# Mutating a minibinder against a nuclear transport factor 2 family protein

The target is a nuclear transport factor 2 family protein from Mycobacteriales.

Target sequence: MTTYTSPADAATFAADVEAITNESRVDDLLALFAADAVAEWIMDGAYDKHEGIDAIRAASIELVSVCSELGLHVRKTVQCADAENVVLTWTGGFGGAQNQFGTEIWTLRDGLVVRQQMYSYLDVRHSDSPLASVRLLGVAPKVIASLVKYRWRNGTLRK

Starting binder sequence: MTLEELEFIVEERIERNDEFAERILEFARKLGGDSPEFRAQVERQAELFRDFLEDLLEEIRRSR

Backbone model:
């Protein structure tokens, strides 16, 4: 069991997350998260927020499955870190391509991730894989419909 | 879902993308990790997302 408590641990954390990603180790990924963790994902403009381990599990299983089928391979590098936070950048792509990149912010408390933020460019607009585009749209519409309903009920106009 | 509802949602995502990029850069600056190279990467990513969403928004508006 690895404890991530310092900037030197950030490099170990990055290597572990890289390996978990490239080897599609979804159970090891989920083991990183606290039960009350929150994950925010922006992927090619789609926004999803997952509150709590049950939501993160469901979303992570789907994402890892798609990325595994498409042959995702990435290299993750520490951009900066402090005692509780690691900011990673990554590059890579599907099937040996090098057209994808992103930024991830991981916030840890007591050795577990309590907040993860992903800002990922998967290049679905120029992708040769229509499946990735369809899966992105399929996930987003339900979340989008819920956000529109919430805003109507609360009357906010800042959008 | 109607095209009008989708148009509204895409407009919201454009605003959220800009806000999220700013949050990332501010977060990194507080940790002492803000660099010209990192800022350029995040700004490029935000530009690519905005271009994609604006293209989608144009297609929606043309279809209404």
């Amino acid at each position: 069991m690895t404890t991530y408590t310092s900037p030197a641990d950030a490099a170990t954390f990055a290597a572990d997350v890289e390996a978990i990603t490239n080897e599609s180790r979804v159970d090891d990924l989920l083991a990183l998260f606290a039960a009350d963790a929150v994950a925010e994902w922006i992927m090619d403009g789609a926004y999803d927020k997952h509150e709590g381990i049950d939501a993160i599990r469901a979303a992570s299983i789907e994402l890892v499955s798609v990325c595994s089928e498409l042959g995702l391979h990435v290299r993750k590098t520490v951009q900066c870190a402090d005692a509780e936070n690691v900011v990673l950048t990554w590059t890579g792509g599907f099937g040996g391509a090098q057209n994808q990149f992103g930024t991830e912010i991981w916030t840890l408390r007591d050795g577990l991730v309590v907040r993860q933020q992903m800002y990922s460019y998967l290049d679905v607009r120029h992708s040769d894989s229509p499946l990735a585009s369809v899966r992105l749209l399929g996930v987003a519409p339900k979340v989008i419909a819920s956000l529109v309903k919430y805003r109507w009920r609360n009357g906010t106009l800042r959008k | 879902m109607t095209l009008e509802e989708l148009e509204f949602i895409v407009e919201e995502r454009i605003e959220r993308n800009d806000e999220f990029a700013e949050r990332i850069l501010e977060f990194a600056r507080k940790l002492g990790g803000d660099s010209p190279e990192f800022r350029a990467q995040v700004e490029r990513q935000a530009e690519l997302f905005r271009d994609f969403l604006e293209d989608l928004l144009e297609e929606i508006r043309r279809s209404r």

All structures and outcomes here come from computation, not from experiment.

## The middle of binder helix 2

Binder Phe49 lies against target Ile42, Asp44, Gly45 and Tyr119 through Tyr121. Does Phe49→Asn leave affinity intact?

Result: Predicted affinity actually rises sharply, and this design becomes the current lead. Asn49 touches only target Asp44. A small polar side chain may suit this acidic loop better than a bulky ring.

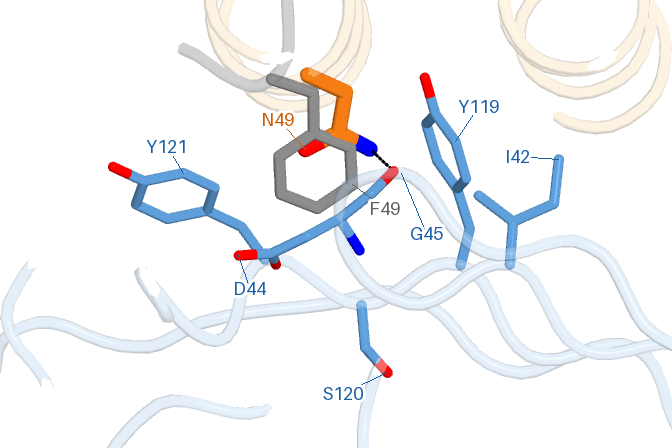
Phe49→Asn near target Asp44, Gly45 and Tyr119, with the old side chain gray, the new one orange and target residues blue. Only one of the repeated predictions is pictured each time, with dashes for its possible hydrogen bonds; the text follows the consensus of the predictions, so the two can differ.

Binder Leu48 rests on target Phe101 and Tyr121. What does Leu48→Asp do to target engagement?

Result: Engagement is predicted to be much weaker, so the lead stands. Asp48 reaches only Tyr121, and a charge is probably costly to bury beside these aromatic rings.

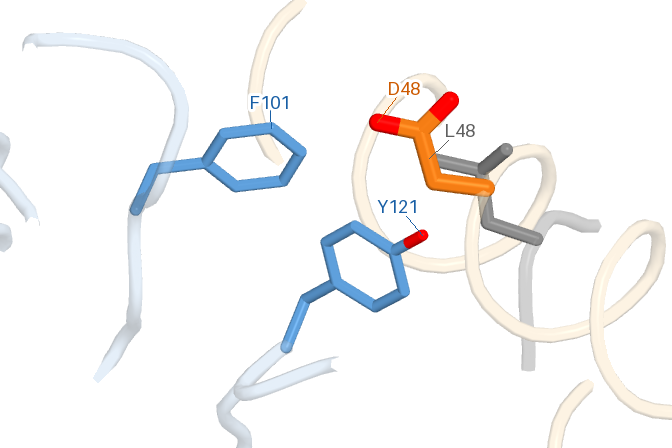
Leu48→Asp with target Phe101 and Tyr121.

## Binder helix 1 across the target's strands

Binder Arg16 leans on target Tyr47. What is the expected effect of Arg16→Met on binding?

Result: Essentially none is expected, and Arg16 stays. Methionine also meets Tyr47, suggesting that this contact needs no positive charge.

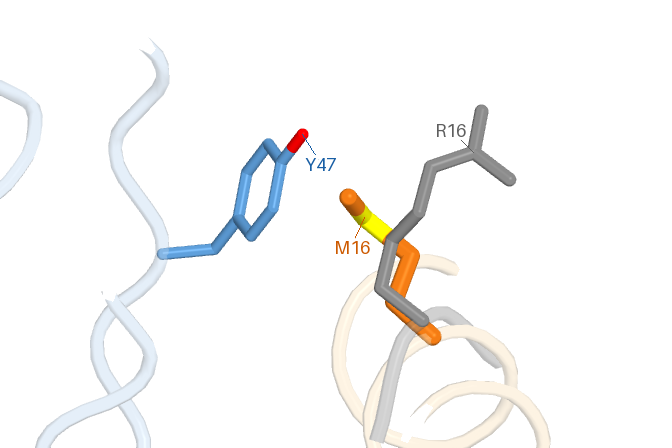
Arg16→Met beside target Tyr47.

Binder Phe20 sits among target Glu40, Ile42, Gln117 and Tyr119. How would a version differing only by Phe20→Met compare in affinity?

Result: Predicted affinity is higher, making this the current lead. Met20 has the same four neighbors, so the contacts alone offer no explanation. A flexible hydrophobic chain may fit them more comfortably.

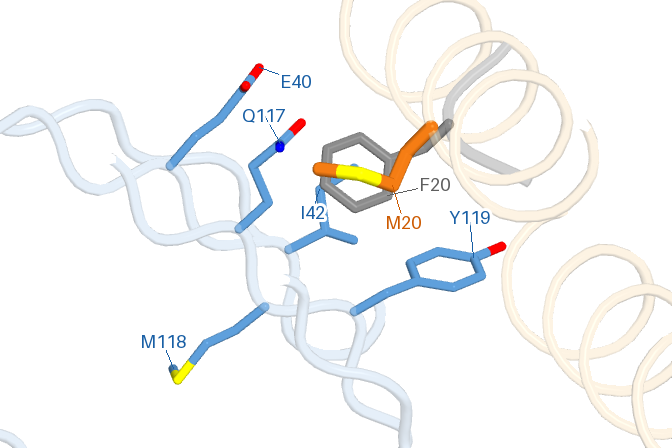
Phe20→Met among target Glu40, Ile42, Gln117 and Tyr119.

Binder Phe27 covers target Asn85, Val87 and Ile105. Is the effect of Phe27→Leu on affinity positive, negative or null?

Result: Positive in the model, and the mutation is carried forward. Leu27 keeps Val87 and Ile105, while binder Arg23 and Ile24 gain contacts with target Gln117 and Ile105, respectively. The smaller hydrophobe may let the helix settle better.

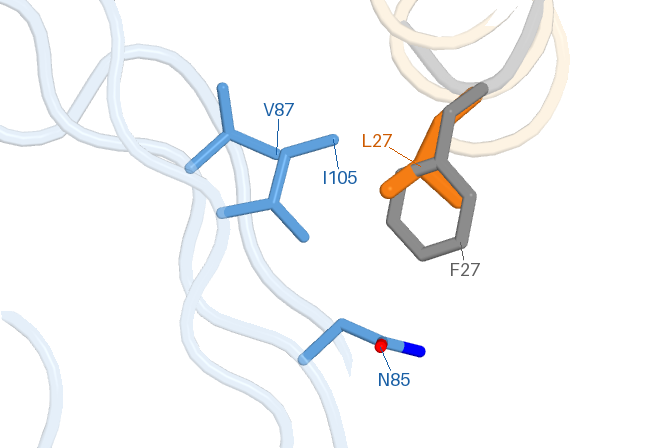
Phe27→Leu over target Asn85, Val87 and Ile105.

## Along the two binder helices

Binder Glu59, late in helix 2, has no consistent target partner. Does Glu59→Tyr leave affinity intact?

Result: Yes, predicted affinity is about the same, and the lead is unchanged. Tyrosine finds no lasting partner either.

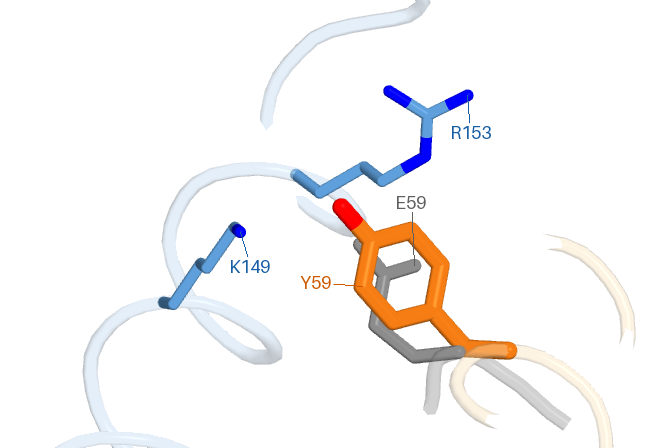
Glu59→Tyr with target Lys149 and Arg153.

In helix 2, binder Gln41 touches target Phe101, and binder Leu56 touches target Leu147. What does Gln41→Arg/Leu56→Ile do to engagement?

Result: Probably no change, by prediction, so neither mutation is kept. Arg41 adds contact with target Thr89 and hydrogen bonds to the backbone of target Trp90 and Gly102, while Ile56 only grazes target Val143. A gain and a loss could cancel, or both could be unimportant.

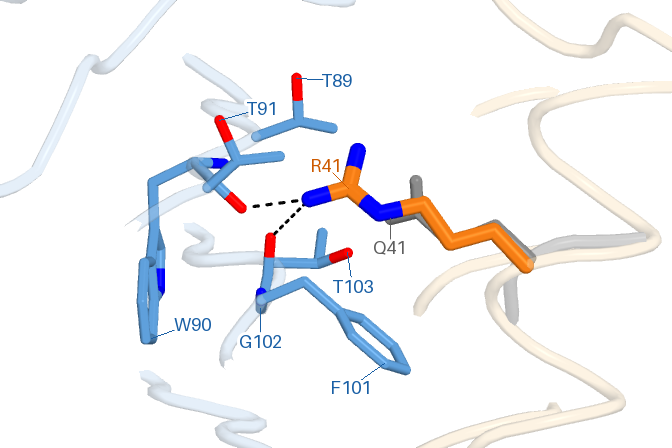
Gln41→Arg near target Thr89, Trp90, Phe101 and Gly102.

In helix 1, binder Leu6 meets target Val143, and binder Ile24 rests on target Thr103, Ile105 and Tyr119. What is the expected effect of Leu6→Met/Ile24→Leu?

Result: Binding is expected to diminish, and the lead stands. Met6 shifts to target Ser146 and Leu147, while Leu24 keeps the same partners. Binder Glu59 even gains a salt bridge with target Arg151. The contacts do not explain the decline, and neither mutation can be singled out.

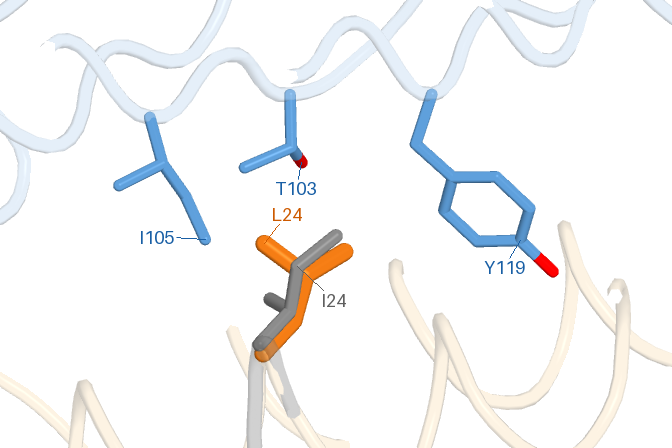
Ile24→Leu against target Thr103, Ile105 and Tyr119.

Binder Asp55, in helix 2, just brushes target Arg125. How would a version with Asp55→Glu compare?

Result: Predicted affinity is comparable, so Asp55 stays. The longer glutamate forms a salt bridge with Arg125 and a hydrogen bond to target Tyr150, but such bonds may barely repay the cost of displacing water.

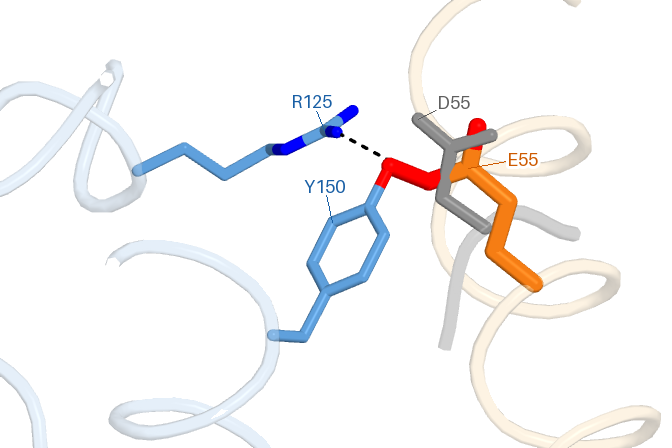
Asp55→Glu with target Arg125 and Tyr150.

In helix 1, binder Arg13 lies on target Ala46 and Tyr47, and binder Leu27 on target Val87 and Ile105. Is the effect of Arg13→Ala/Leu27→His positive, negative or null?

Result: The predicted effect is negative, and both are dropped. Ala13 hardly reaches target Gly45, and the more polar His27 retains only Ile105. Lost packing at either site could be responsible.

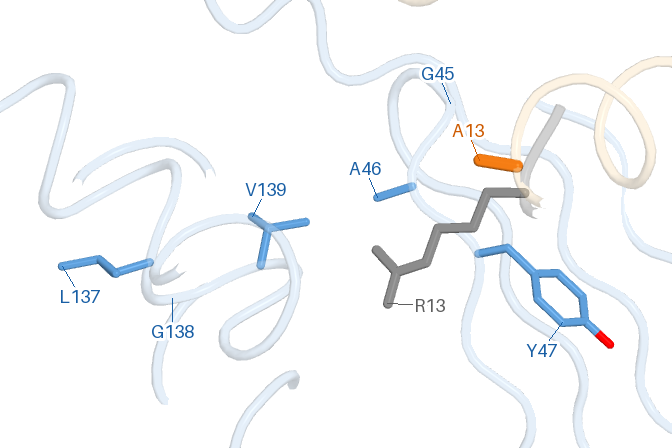
Arg13→Ala near target Gly45, Ala46 and Tyr47.

Binder Met20 fits among target Glu40, Ile42, Gln117 and Tyr119. Does Met20→Asn leave affinity intact?

Result: No, predicted affinity drops steeply, and Met20 stays. Asn20 touches only Ile42, and binder Arg23 loses its hydrogen bond to Gln117. Since both phenylalanine and methionine span the site, asparagine is probably too short and polar.

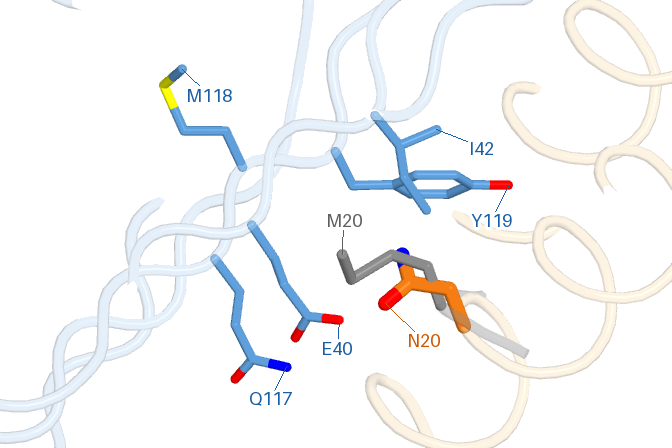
Met20→Asn among target Glu40, Ile42, Gln117 and Tyr119.

Binder Asp55 still makes only glancing contact with target Arg125. What does Asp55→Ala do to engagement?

Result: Engagement is predicted to be about the same, and the lead holds. Ala55 has no regular partner. With aspartate, glutamate and alanine all comparable, this position seems to contribute little.

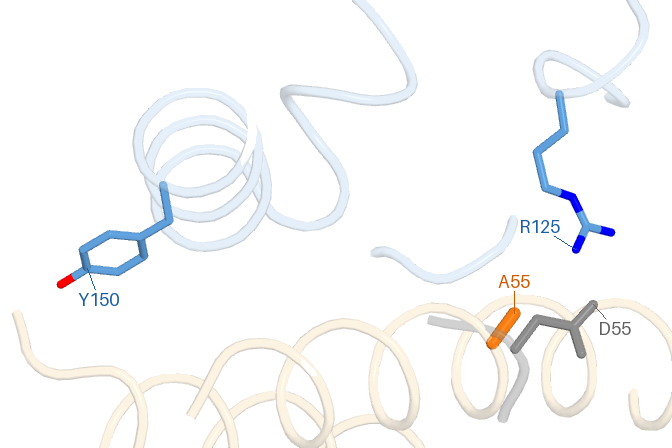
Asp55→Ala with target Arg125 and Tyr150.

## The binder's connecting loop and outer positions

Binder Gly33, in the loop between the helices, makes a backbone hydrogen bond to target Gln79. What is the expected effect of Gly33→Lys?

Result: Binding is expected to diminish greatly, so glycine stays. Lys33 keeps the bond and adds contact with target Cys80, which does not account for the loss. The loop may need a backbone shape that glycine adopts more easily.

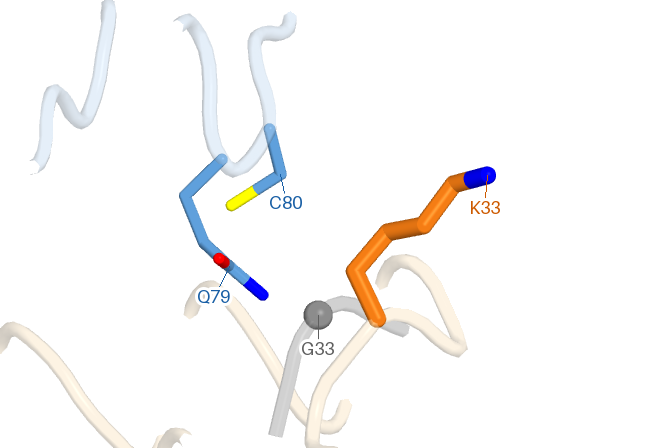
Gly33→Lys beside target Gln79 and Cys80.

Binder Leu3, at the start of helix 1, has no persistent target contact in the current lead. How would a version with Leu3→Ala compare?

Result: Predicted affinity is roughly unchanged, and Leu3 is retained. Alanine also lacks a partner, and binder Leu6 loses target Val143 at no apparent cost, so this tip seems peripheral.

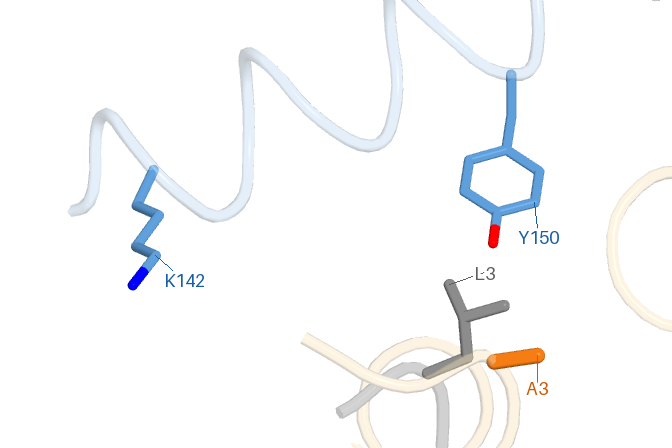
Leu3→Ala with target Lys142 and Tyr150.

Binder Phe52, in helix 2, touches target Gly45 and Arg125. Is the effect of Phe52→Tyr positive, negative or null?

Result: Null in the model, leaving the lead as it is. Tyr52 loses Gly45 but keeps Arg125, against which either ring can probably lie.

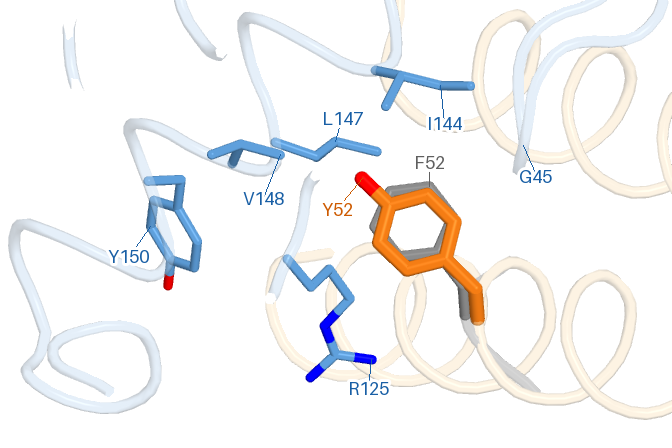
Phe52→Tyr near target Gly45 and Arg125.

On either side of the loop, binder Leu31 contacts target Cys80, Ala81 and Asp82, and binder Phe38 contacts target Gln79, Thr89 and Thr103. Does Leu31→Lys/Phe38→Ile leave affinity intact?

Result: No, predicted affinity falls sharply, and neither is kept. Lys31 has the same neighbors but forms no salt bridge with Asp82, and Ile38 loses Thr103. The bond from binder Gly33 to Gln79 and the salt bridge from binder Arg23 to target Glu40 both disappear. Either mutation could be unsettling this end of the binder.

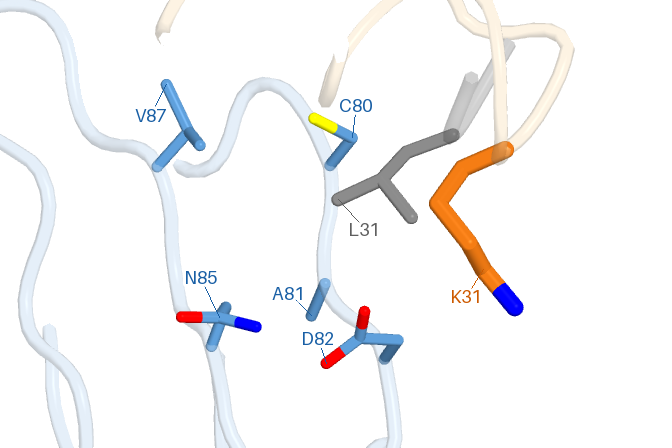
Leu31→Lys near target Cys80, Ala81 and Asp82.

Binder Ser35, in the loop, skims target Gln79. What does Ser35→Ala do to engagement?

Result: Little or no change is predicted, and Ser35 stays. Alanine gives up the faint contact, suggesting that the hydroxyl adds little.

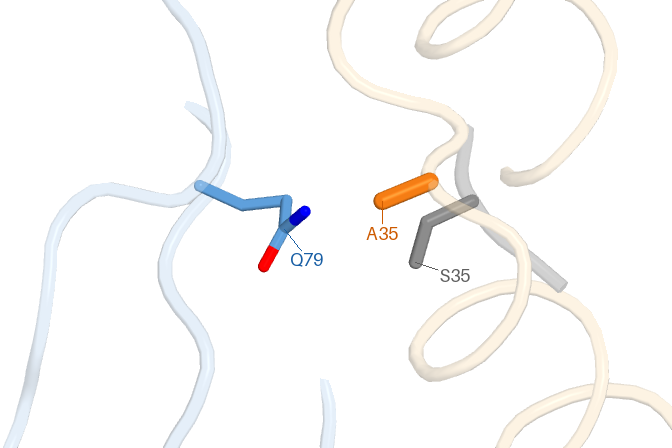
Ser35→Ala near target Gln79.

## The contact face of binder helix 1

Binder Leu27 sits on target Val87 and Ile105. What is the expected effect of Leu27→Ser?

Result: Binding is expected to diminish, so leucine stays. Ser27 scarcely reaches Ile105 and probably leaves the hydrophobic patch uncovered. Together with the phenylalanine and histidine designs, this points to a medium-sized nonpolar side chain.

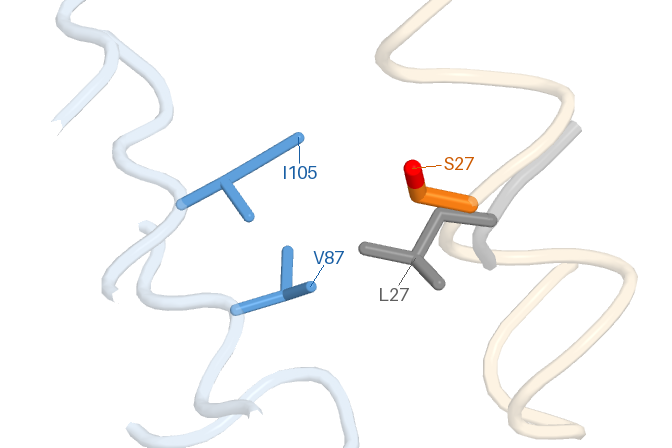
Leu27→Ser over target Val87 and Ile105.

Binder Arg13 contacts target Ala46 and Tyr47, and binder Arg16 also touches Tyr47. How would a version with Arg13→Trp/Arg16→Glu compare?

Result: Predicted affinity is higher, and this design becomes the current lead. Trp13 keeps both partners, adds target Val143 and hydrogen bonds to the Tyr47 backbone. Glu16 still touches Tyr47, though it sits near the like charge of target Glu40. Binder Asn17 trades its hydrogen bond to target Tyr119 for one to the backbone of target Gly45. The broad indole ring is a plausible contributor, but neither mutation is tested alone.

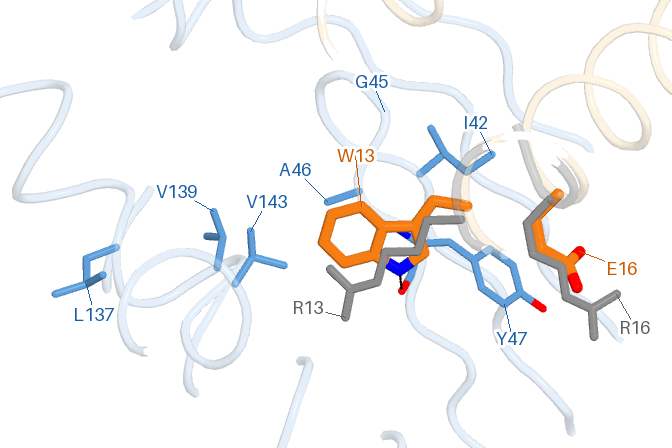
Arg13→Trp/Arg16→Glu near target Gly45, Ala46, Tyr47 and Val143.

## The complete interface

The best design carries Arg13→Trp/Arg16→Glu/Phe20→Met/Phe27→Leu/Phe49→Asn. It is predicted to bind far better than the starting binder, and its interface is modelled with confidence.

Final binder sequence: MTLEELEFIVEEWIEENDEMAERILELARKLGGDSPEFRAQVERQAELNRDFLEDLLEEIRRSR

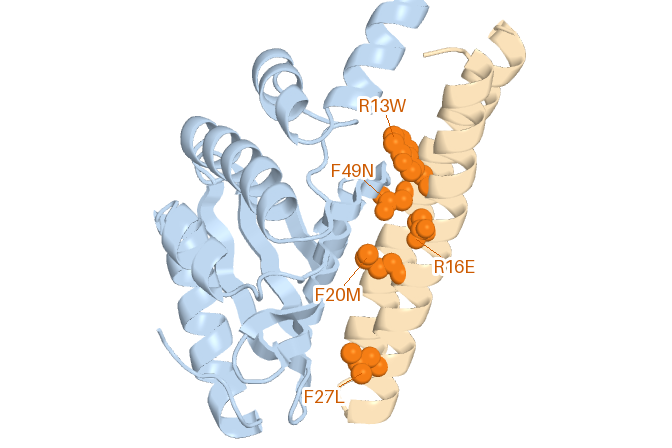
The whole final complex, with the target pale blue, the binder pale orange and side chains that differ from the start as orange spheres.

## What this target wants from a binder

On the target's strands, the predictions favor nonpolar side chains of suitable size from binder helix 1: methionine at position 20 against target Ile42, Gln117 and Tyr119, and leucine at 27 against target Val87 and Ile105. Phenylalanine does less well at both, and short polar residues also lose ground. Near target Tyr47, Trp13 and Glu16 are favored as a pair.

On binder helix 2, the predictions favor small, polar Asn49 beside target Asp44 and Gly45, and hydrophobic Leu48 beside target Tyr121. In the loop they favor Gly33 next to target Gln79. Binder Ile24, Leu31 and Phe38 are reasonable to keep, although the evidence comes only from double mutations.

The substitutions tried at binder positions 3, 35, 52, 55 and 59 make little predicted difference. The predictions argue most strongly against phenylalanine at 49, aspartate at 48, asparagine at 20, lysine at 33 and the Lys31/Ile38 pair. They also caution against judging a mutation by its added contacts, since even a new salt bridge can bring no computed gain.